Recognition of a Chromadorea DUF4440 domain-containing protein by a minibinder

A leucine on a β-strand, with aromatic and sulfur-containing side chains nearby, marked the centre of the binding site on the target, a DUF4440 domain-containing protein from Chromadorea.

Target sequence: MALFQEIKNRQGDFMRAFNEGDAKGAAEIYDPDGYFMPNGHSPVKGRSGIEAFFQKDMADGVSSAQIITEEVNGSGDWAFERGSYHLECGRGTESGAYLQVWKRINGVWLVHNDCFNVVQSPRKS

The starting design was a 63-residue minibinder that laid two helices across the target's strands.

Starting sequence: QSQIEDNEDSEFPEETSLKELRVYEQQYERLLERLRREGEYPELQEALQEGLERARKRIRELE

In silico complex, binder last:
């Protein structure tokens, strides 16, 4: 019912898939027509490119992601979320911030735009 | 007192750093640019614009 909790639950689904090493499952949290917008990179459209990005993260030693939902605001089948993330990797912890646009498609919330930036790079390993 | 009025979807925590605020400023600008090109979601665009203005206000306070 509450929009904040609905979005937070989907981030929980993302974390479970990512933390199990399931790059495909993690990418399926995104809208098939969605945009993945890493800072410093051209936007990537669609699940296959997003999956490849997560596979590369995992291959580079990222072992877990923590996603923290901080703000949610929305109307009807659209919402935005502001939050922070922490990735555990061999070099230490990467911390960052994101803004995401969510779209509800057939009763399921999916990320339609994901704009994120590193705030603190990992310390040396 | 007033934690309900500090609505989690409208304010940055006091400890938010200047670095984090500048990141959010860039993200708001980038998302608004994308959404305006698509020409839809006026309520979402308005909410994102308000977030951008809050980030800019906090940046000015910390500079």
């Amino acid at each position: 019912m509450a929009l904040f909790q609905e979005i937070k639950n989907r981030q929980g689904d993302f974390m479970r898939a990512f933390n199990e090493g399931d790059a495909k499952g993690a990418a399926e949290i995104y809208d098939p027509d969605g945009y993945f917008m890493p800072n410093g990179h051209s936007p990537v459209k669609g699940r296959s490119g997003i999956e490849a990005f997560f596979q590369k993260d995992m291959a580079d030693g990222v072992s877990s992601a923590q996603i923290i939902t901080e703000e949610v605001n929305g109307s009807g089948d659209w919402a935005f979320e502001r939050g922070s993330y922490h990735l555990e990797c061999g070099r230490g912890t990467e911390s960052g911030a994101y803004l995401q646009v969510w779209k509800r498609i057939n009763g399921v919330w999916l990320v339609h735009n994901d704009c994120f930036n590193v705030v603190q790079s990992p310390r040396k390993s | 007192q007033s934690q309900i009025e500090d609505n989690e979807d409208s304010e940055f925590p006091e400890e938010t750093s200047l670095k984090e605020l500048r990141v959010y400023e860039q993200q708001y600008e980038r998302l608004l640019e994308r959404l305006r090109r698509e020409g839809e979601y006026p309520e979402l665009q308005e909410a994102l614009q308000e977030g951008l203005e809050r980030a800019r206000k906090r940046i000015r306070e910390l500079e």

All structures and binding effects described here were predicted by computation rather than measured. Each variant was compared with the parent sequence, meaning the best design up to that point, and its mutations were carried forward only where stated.

1. Leu31Phe replaced a leucine in the binder's first helix that touched target Met37, Leu99, Asn113 and Cys115. When binding was assessed, the variant was predicted to bind less strongly than the parent sequence. It could not be placed reliably on the target, perhaps because the ring was too bulky for this site.

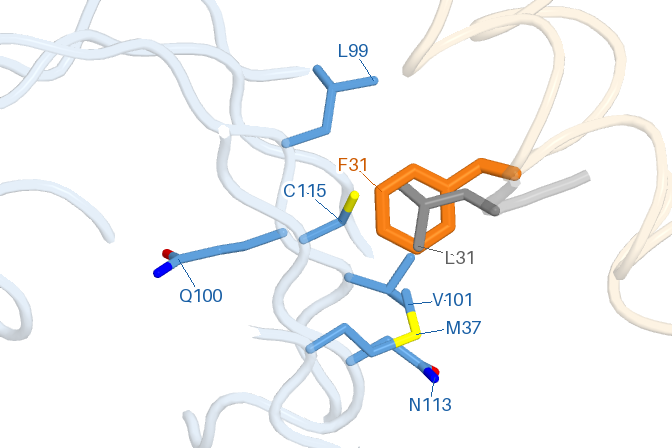
Leu31Phe, with the old side chain in gray, the new in orange, and target residues including Met37, Leu99 and Cys115 in blue. Here and below, any dashes link polar atoms that lie close in one sampled model; the discussion ignores those that don't recur across predictions.

2. Val23Ile enlarged a first-helix residue that rested against target Asn117 and Val119. Predicted binding was greatly improved, and the variant became the parent sequence. Ile23 touched Asn117 alone in this model, and binder Arg30 lost its hydrogen bond to the backbone of target Met37. The extra carbon may have fitted the strand surface better, although the contacts did not explain so large a gain.

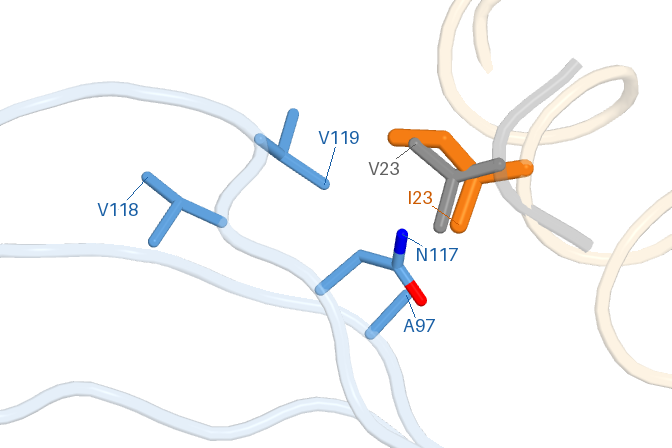
Val23Ile beside target Ala97, Asn117, Val118 and Val119.

3. Leu48Phe changed a second-helix leucine that met target Phe80. Computed binding trailed far behind that of the parent sequence. The ring reached target Leu99 and Val101 as well as Phe80, and binder Arg30 regained its bond to Met37. However, binder Tyr24 and Gln27 lost hydrogen bonds to the backbone of target Gly83 and Leu99, respectively, and binder Tyr28 left Phe80. The added bulk probably disturbed the seating of the first helix.

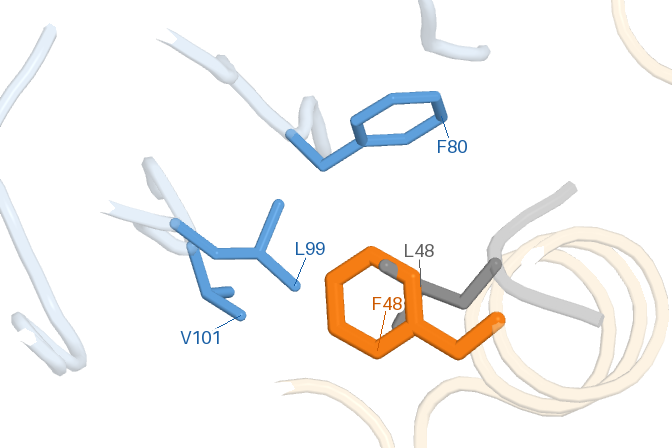
Leu48Phe with target Phe80, Leu99 and Val101.

4. Ser2Gln lengthened a residue in the binder's N-terminal loop that made no lasting contact with the target. In terms of predicted binding, the variant was impaired. Gln2 likewise found no regular partner, while binder Leu31 gained a contact with target Val101. Neither observation explained the decline.

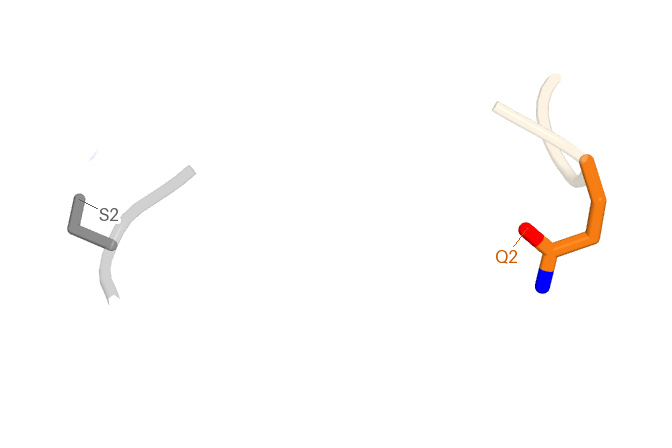
Ser2Gln, with the old binder laid onto the new pose and no target residue near enough to draw.

5. Gln27Asn/Tyr28Phe altered neighbours in the first helix. Gln27 had hydrogen-bonded to target Asn117 and the backbone of Ala97 and Leu99, while touching Tyr98, Leu99 and Cys115. Tyr28 had lain against target Phe80 and Leu99. On assessment, the variant was predicted to bind far less strongly than the parent sequence. No dependable bound arrangement emerged. The shorter amide may have fallen short of its partners, but the two mutations were not separated.

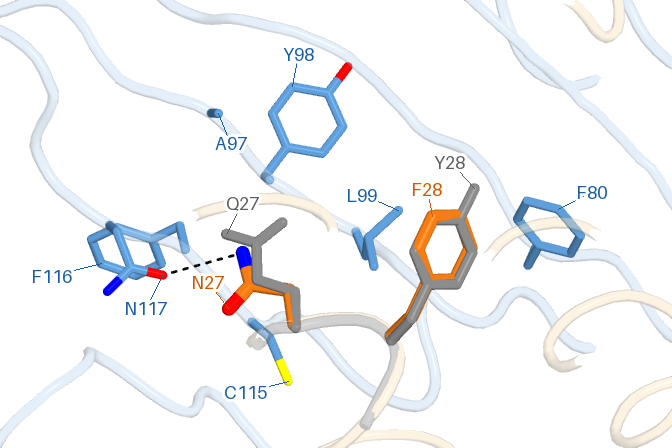
Gln27Asn/Tyr28Phe with target Phe80, Ala97, Leu99 and Asn117.

6. Gln27His changed only the glutamine that linked the binder to target Ala97, Leu99 and Asn117. Modelled binding was severely impaired. The histidine touched target Tyr98, Leu99, Cys115 and Phe116 but made none of the former hydrogen bonds. Its rigid ring presumably could not position a donor and an acceptor as the flexible glutamine had.

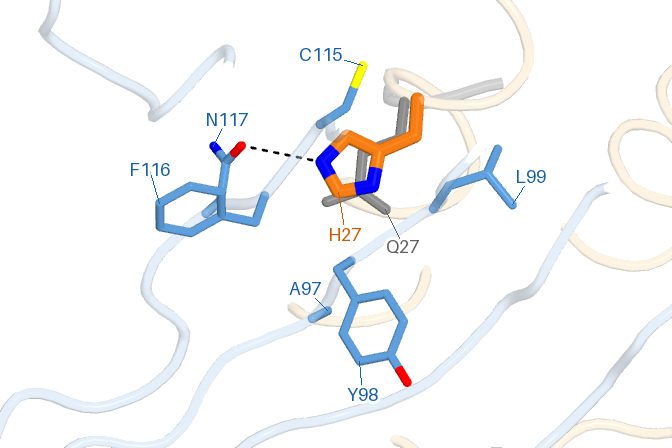
Gln27His among target Ala97, Tyr98, Leu99, Cys115, Phe116 and Asn117.

7. Glu43Leu replaced a second-helix glutamate that hydrogen-bonded to target Ser75. Predicted binding fell far short of that of the parent sequence. Leucine only grazed the serine, suggesting that a useful polar interaction had been given up with little hydrophobic burial in return.

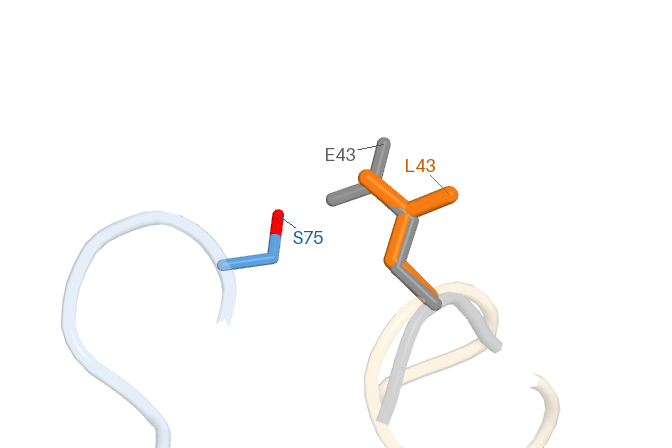
Glu43Leu beside target Ser75.

8. Leu48Glu substituted an acid for the second-helix leucine that lay against target Phe80. As to computed binding, the variant was greatly impaired. Its position on the target was uncertain. A likely cause was the cost of stripping water from a carboxylate to set it against a nonpolar surface.

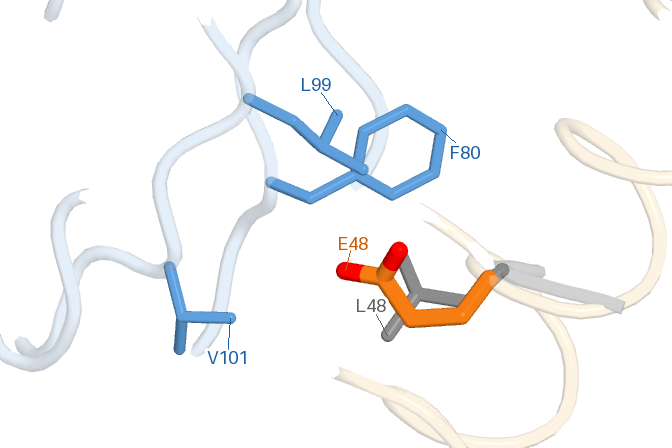
Leu48Glu laid onto the earlier design's pose, with target Phe80, Leu99 and Val101.

9. Leu31Ile exchanged the first-helix leucine, then touching target Leu99, Asn113 and Cys115, for its isomer. Assessed for binding, the variant was predicted to hold the target more strongly than the parent sequence, which it replaced. Ile31 kept the same partners. Branching nearer the backbone may have refined the fit without the bulk of phenylalanine.

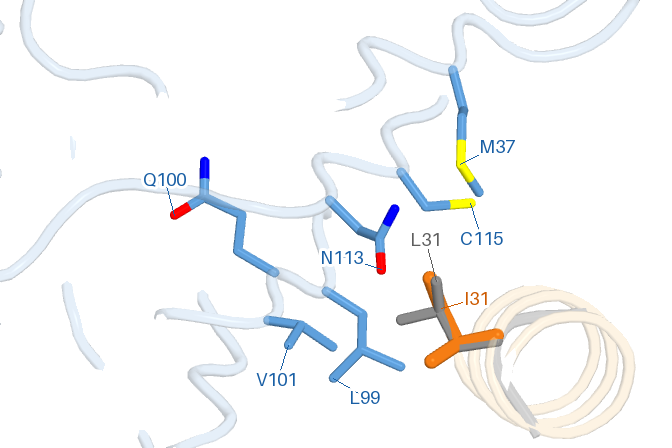
Leu31Ile with target Met37, Leu99, Asn113 and Cys115.

10. Tyr28Arg replaced a first-helix ring that spanned target Phe80, Arg82 and Leu99. Predicted binding was sharply impaired. Arginine retained only Leu99, binder Ile23 left target Val119, and binder Tyr24 lost its Ala97 contact and Gly83 hydrogen bond on the target. New hydrogen bonds from binder Arg30 and Glu38 did not compensate. A flexible cation probably made a poor cover for a hydrophobic patch beside the positive Arg82.

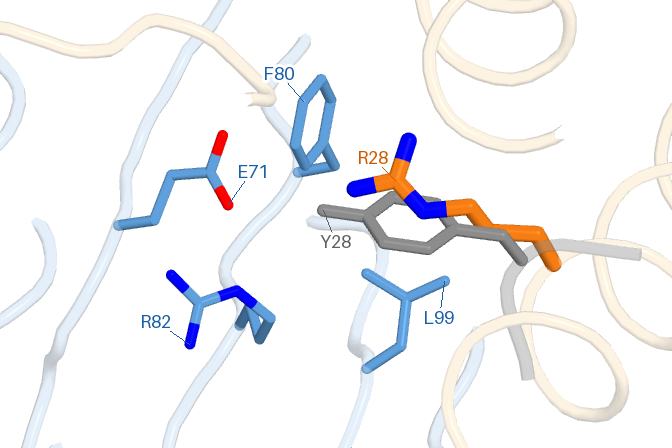
Tyr28Arg with target Glu71, Phe80, Arg82 and Leu99.

11. Gln3Thr altered a residue of the binder's N-terminal loop that had no consistent target partner. Computed binding resembled that of the parent sequence. Threonine formed no lasting contact either, as expected of a position outside the interface.

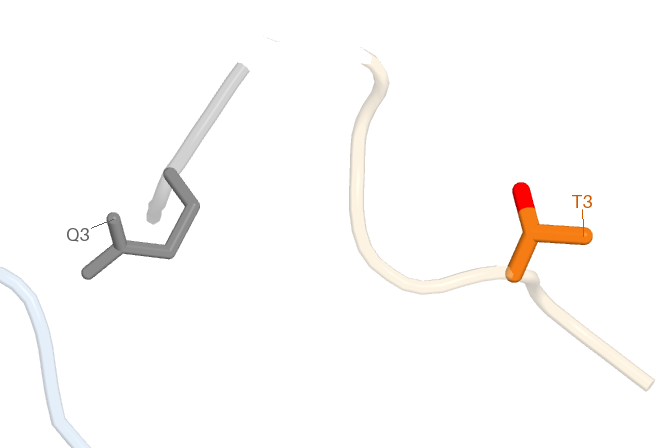
Gln3Thr, with the old binder superposed on the new pose and no target residue within drawing range.

12. Glu20Val removed a charge from the first helix where it met target Val119. With respect to predicted binding, the variant was essentially unchanged. Valine kept that contact, while binder Ile23 lost its own with Val119 and binder Arg34 reached target Met37. The carboxylate apparently contributed little on balance.

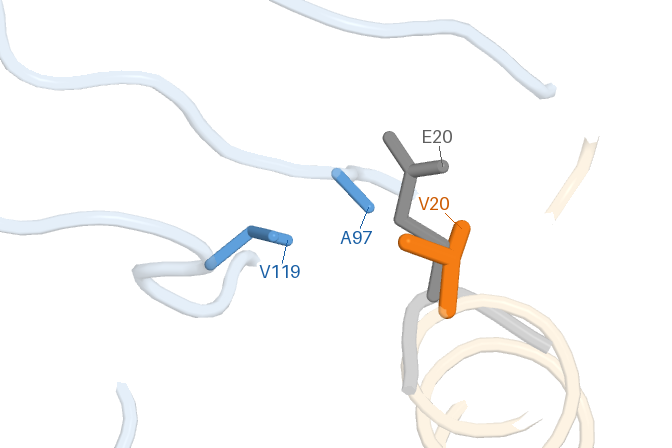
Glu20Val near target Ala97 and Val119.

13. Tyr41Pro/Leu44Ile changed the loop between the helices and an early residue of the second helix. Tyr41 had touched and hydrogen-bonded to target Trp78, and Leu44 had contacted target Trp78, Ala79 and Phe80. In the assessment, the variant was predicted to bind more strongly than the parent sequence, and both mutations were kept. Pro41 lay against Trp78, Ile44 met Trp78 and Ala79, and binder Glu40 gained a hydrogen bond to target His112. Proline may have stiffened the loop in a favorable shape, but neither mutation could be credited alone.

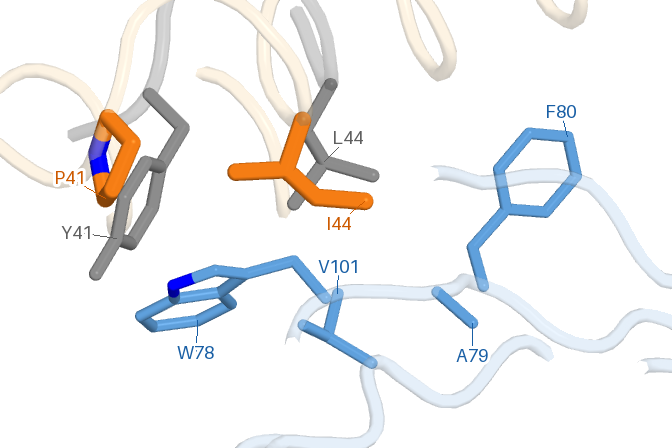
Tyr41Pro/Leu44Ile with target Trp78, Ala79, Phe80 and Val101.

14. Gln27Ser/Tyr28Phe shortened the binder residue that hydrogen-bonded to target Ala97 and Asn117, and removed the hydroxyl from the ring touching target Phe80, Arg82 and Leu99. Modelled binding was impaired. Ser27 touched target Leu99 and Cys115 without either hydrogen bond, and Phe28 no longer reached Arg82. Loss of the amide was a plausible cause, though the missing hydroxyl could also have mattered.

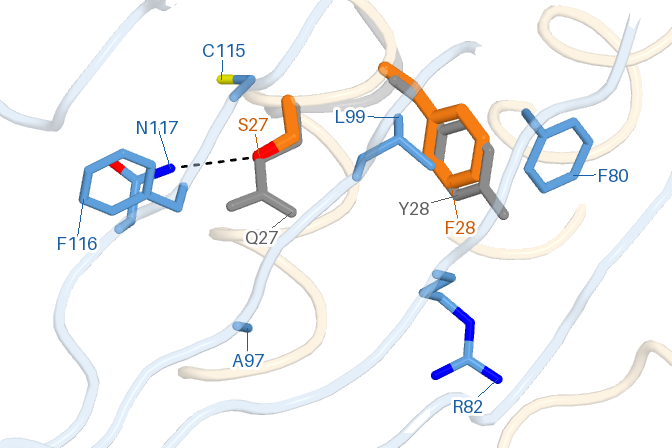
Gln27Ser/Tyr28Phe with target Phe80, Arg82, Ala97, Leu99, Cys115 and Asn117.

15. Arg34Val shortened a first-helix residue that leaned on target Tyr35. Predicted binding was comparable to that of the parent sequence. Valine merely brushed target Met37 and Asn113, and binder Arg30 lost its hydrogen bond to the Met37 backbone. That bond and the Tyr35 contact therefore seemed dispensable.

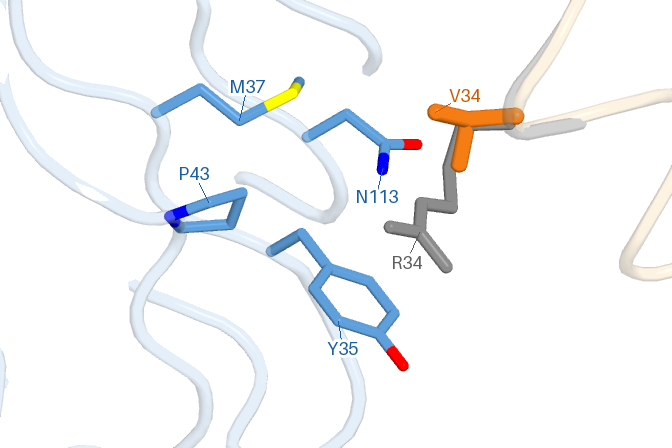
Arg34Val with target Tyr35, Met37, Pro43 and Asn113.

16. Gln27Val put a nonpolar side chain in place of the amide bonded to target Asn117 and the Ala97 backbone. In computed binding, the variant was heavily impaired. Valine touched target Tyr98, Leu99, Cys115, Phe116 and Asn117 but made neither hydrogen bond, and binder Tyr28 left target Phe80. Binder Gln26 and Arg30 formed new bonds to target Asn117 and Pro38, respectively, which apparently could not stand in for those of Gln27.

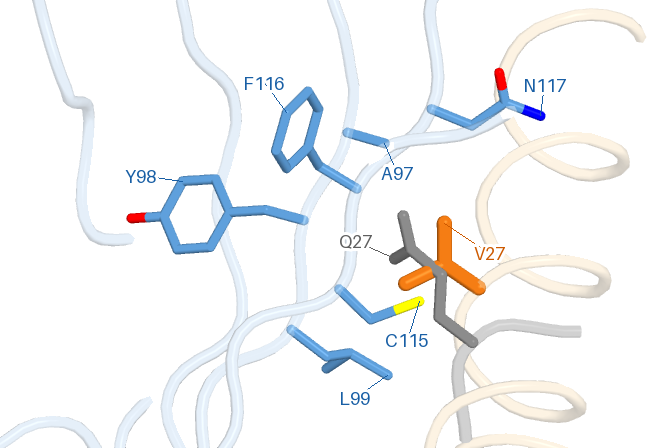
Gln27Val among target Ala97, Tyr98, Leu99, Cys115, Phe116 and Asn117.

17. Asp6Leu/Glu8Asp changed the binder's N-terminal loop, where Glu8 contacted target Phe4 and Asp6 only skimmed it. When assessed, the variant was predicted to bind about as strongly as the parent sequence. Neither new residue stayed in contact with the target, suggesting that Phe4 had offered little.

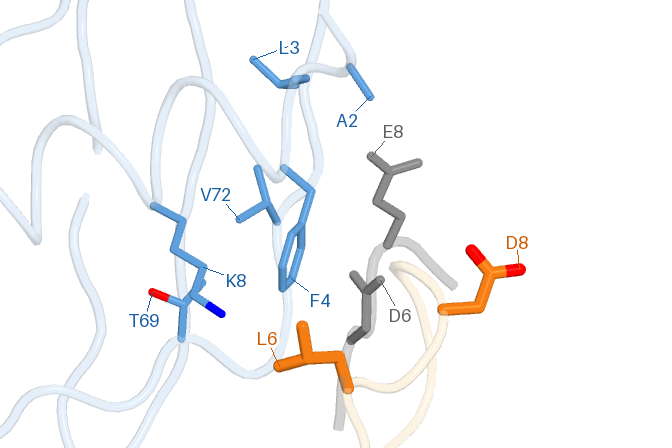
Asp6Leu/Glu8Asp near target Ala2, Leu3, Phe4 and Lys8.

The best design overall was variant 13, carrying Val23Ile/Leu31Ile/Tyr41Pro/Leu44Ile. It was predicted to bind far better than the starting design, and its interface was modelled with confidence.

Final sequence: QSQIEDNEDSEFPEETSLKELRIYEQQYERILERLRREGEPPEIQEALQEGLERARKRIRELE

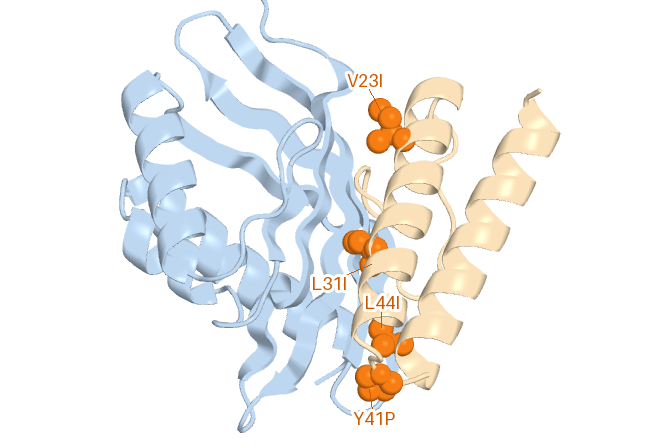
The whole final complex, with the target in pale blue, the binder in pale orange and the side chains that differ from the start as orange spheres.

The predictions favored a binder that combined well-placed hydrogen bonds with closely sized hydrophobic side chains. Binder Gln27 supplied the central amide, reaching target Asn117 and the Ala97 backbone, and every variant lacking it fared worse. Around it, the models preferred isoleucine at position 23 against target Asn117 and Val119, isoleucine at 31 against target Leu99 and Cys115, and tyrosine at 28 and leucine at 48 over target Phe80 and Leu99. Binder Pro41 and Ile44 were favored as a pair beside target Trp78, and glutamate was preferred to leucine at position 43, near target Ser75.

The predictions argued against phenylalanine at binder positions 31 and 48, arginine at 28 and glutamate at 48, suggesting that the hydrophobic patch accepted neither extra bulk nor charge. The mutations tried at positions 3, 6, 8, 20 and 34 made little difference, whereas glutamine at position 2 was disfavored for no evident reason. Touching more of the target did not improve predicted binding when the central hydrogen bonds were disturbed.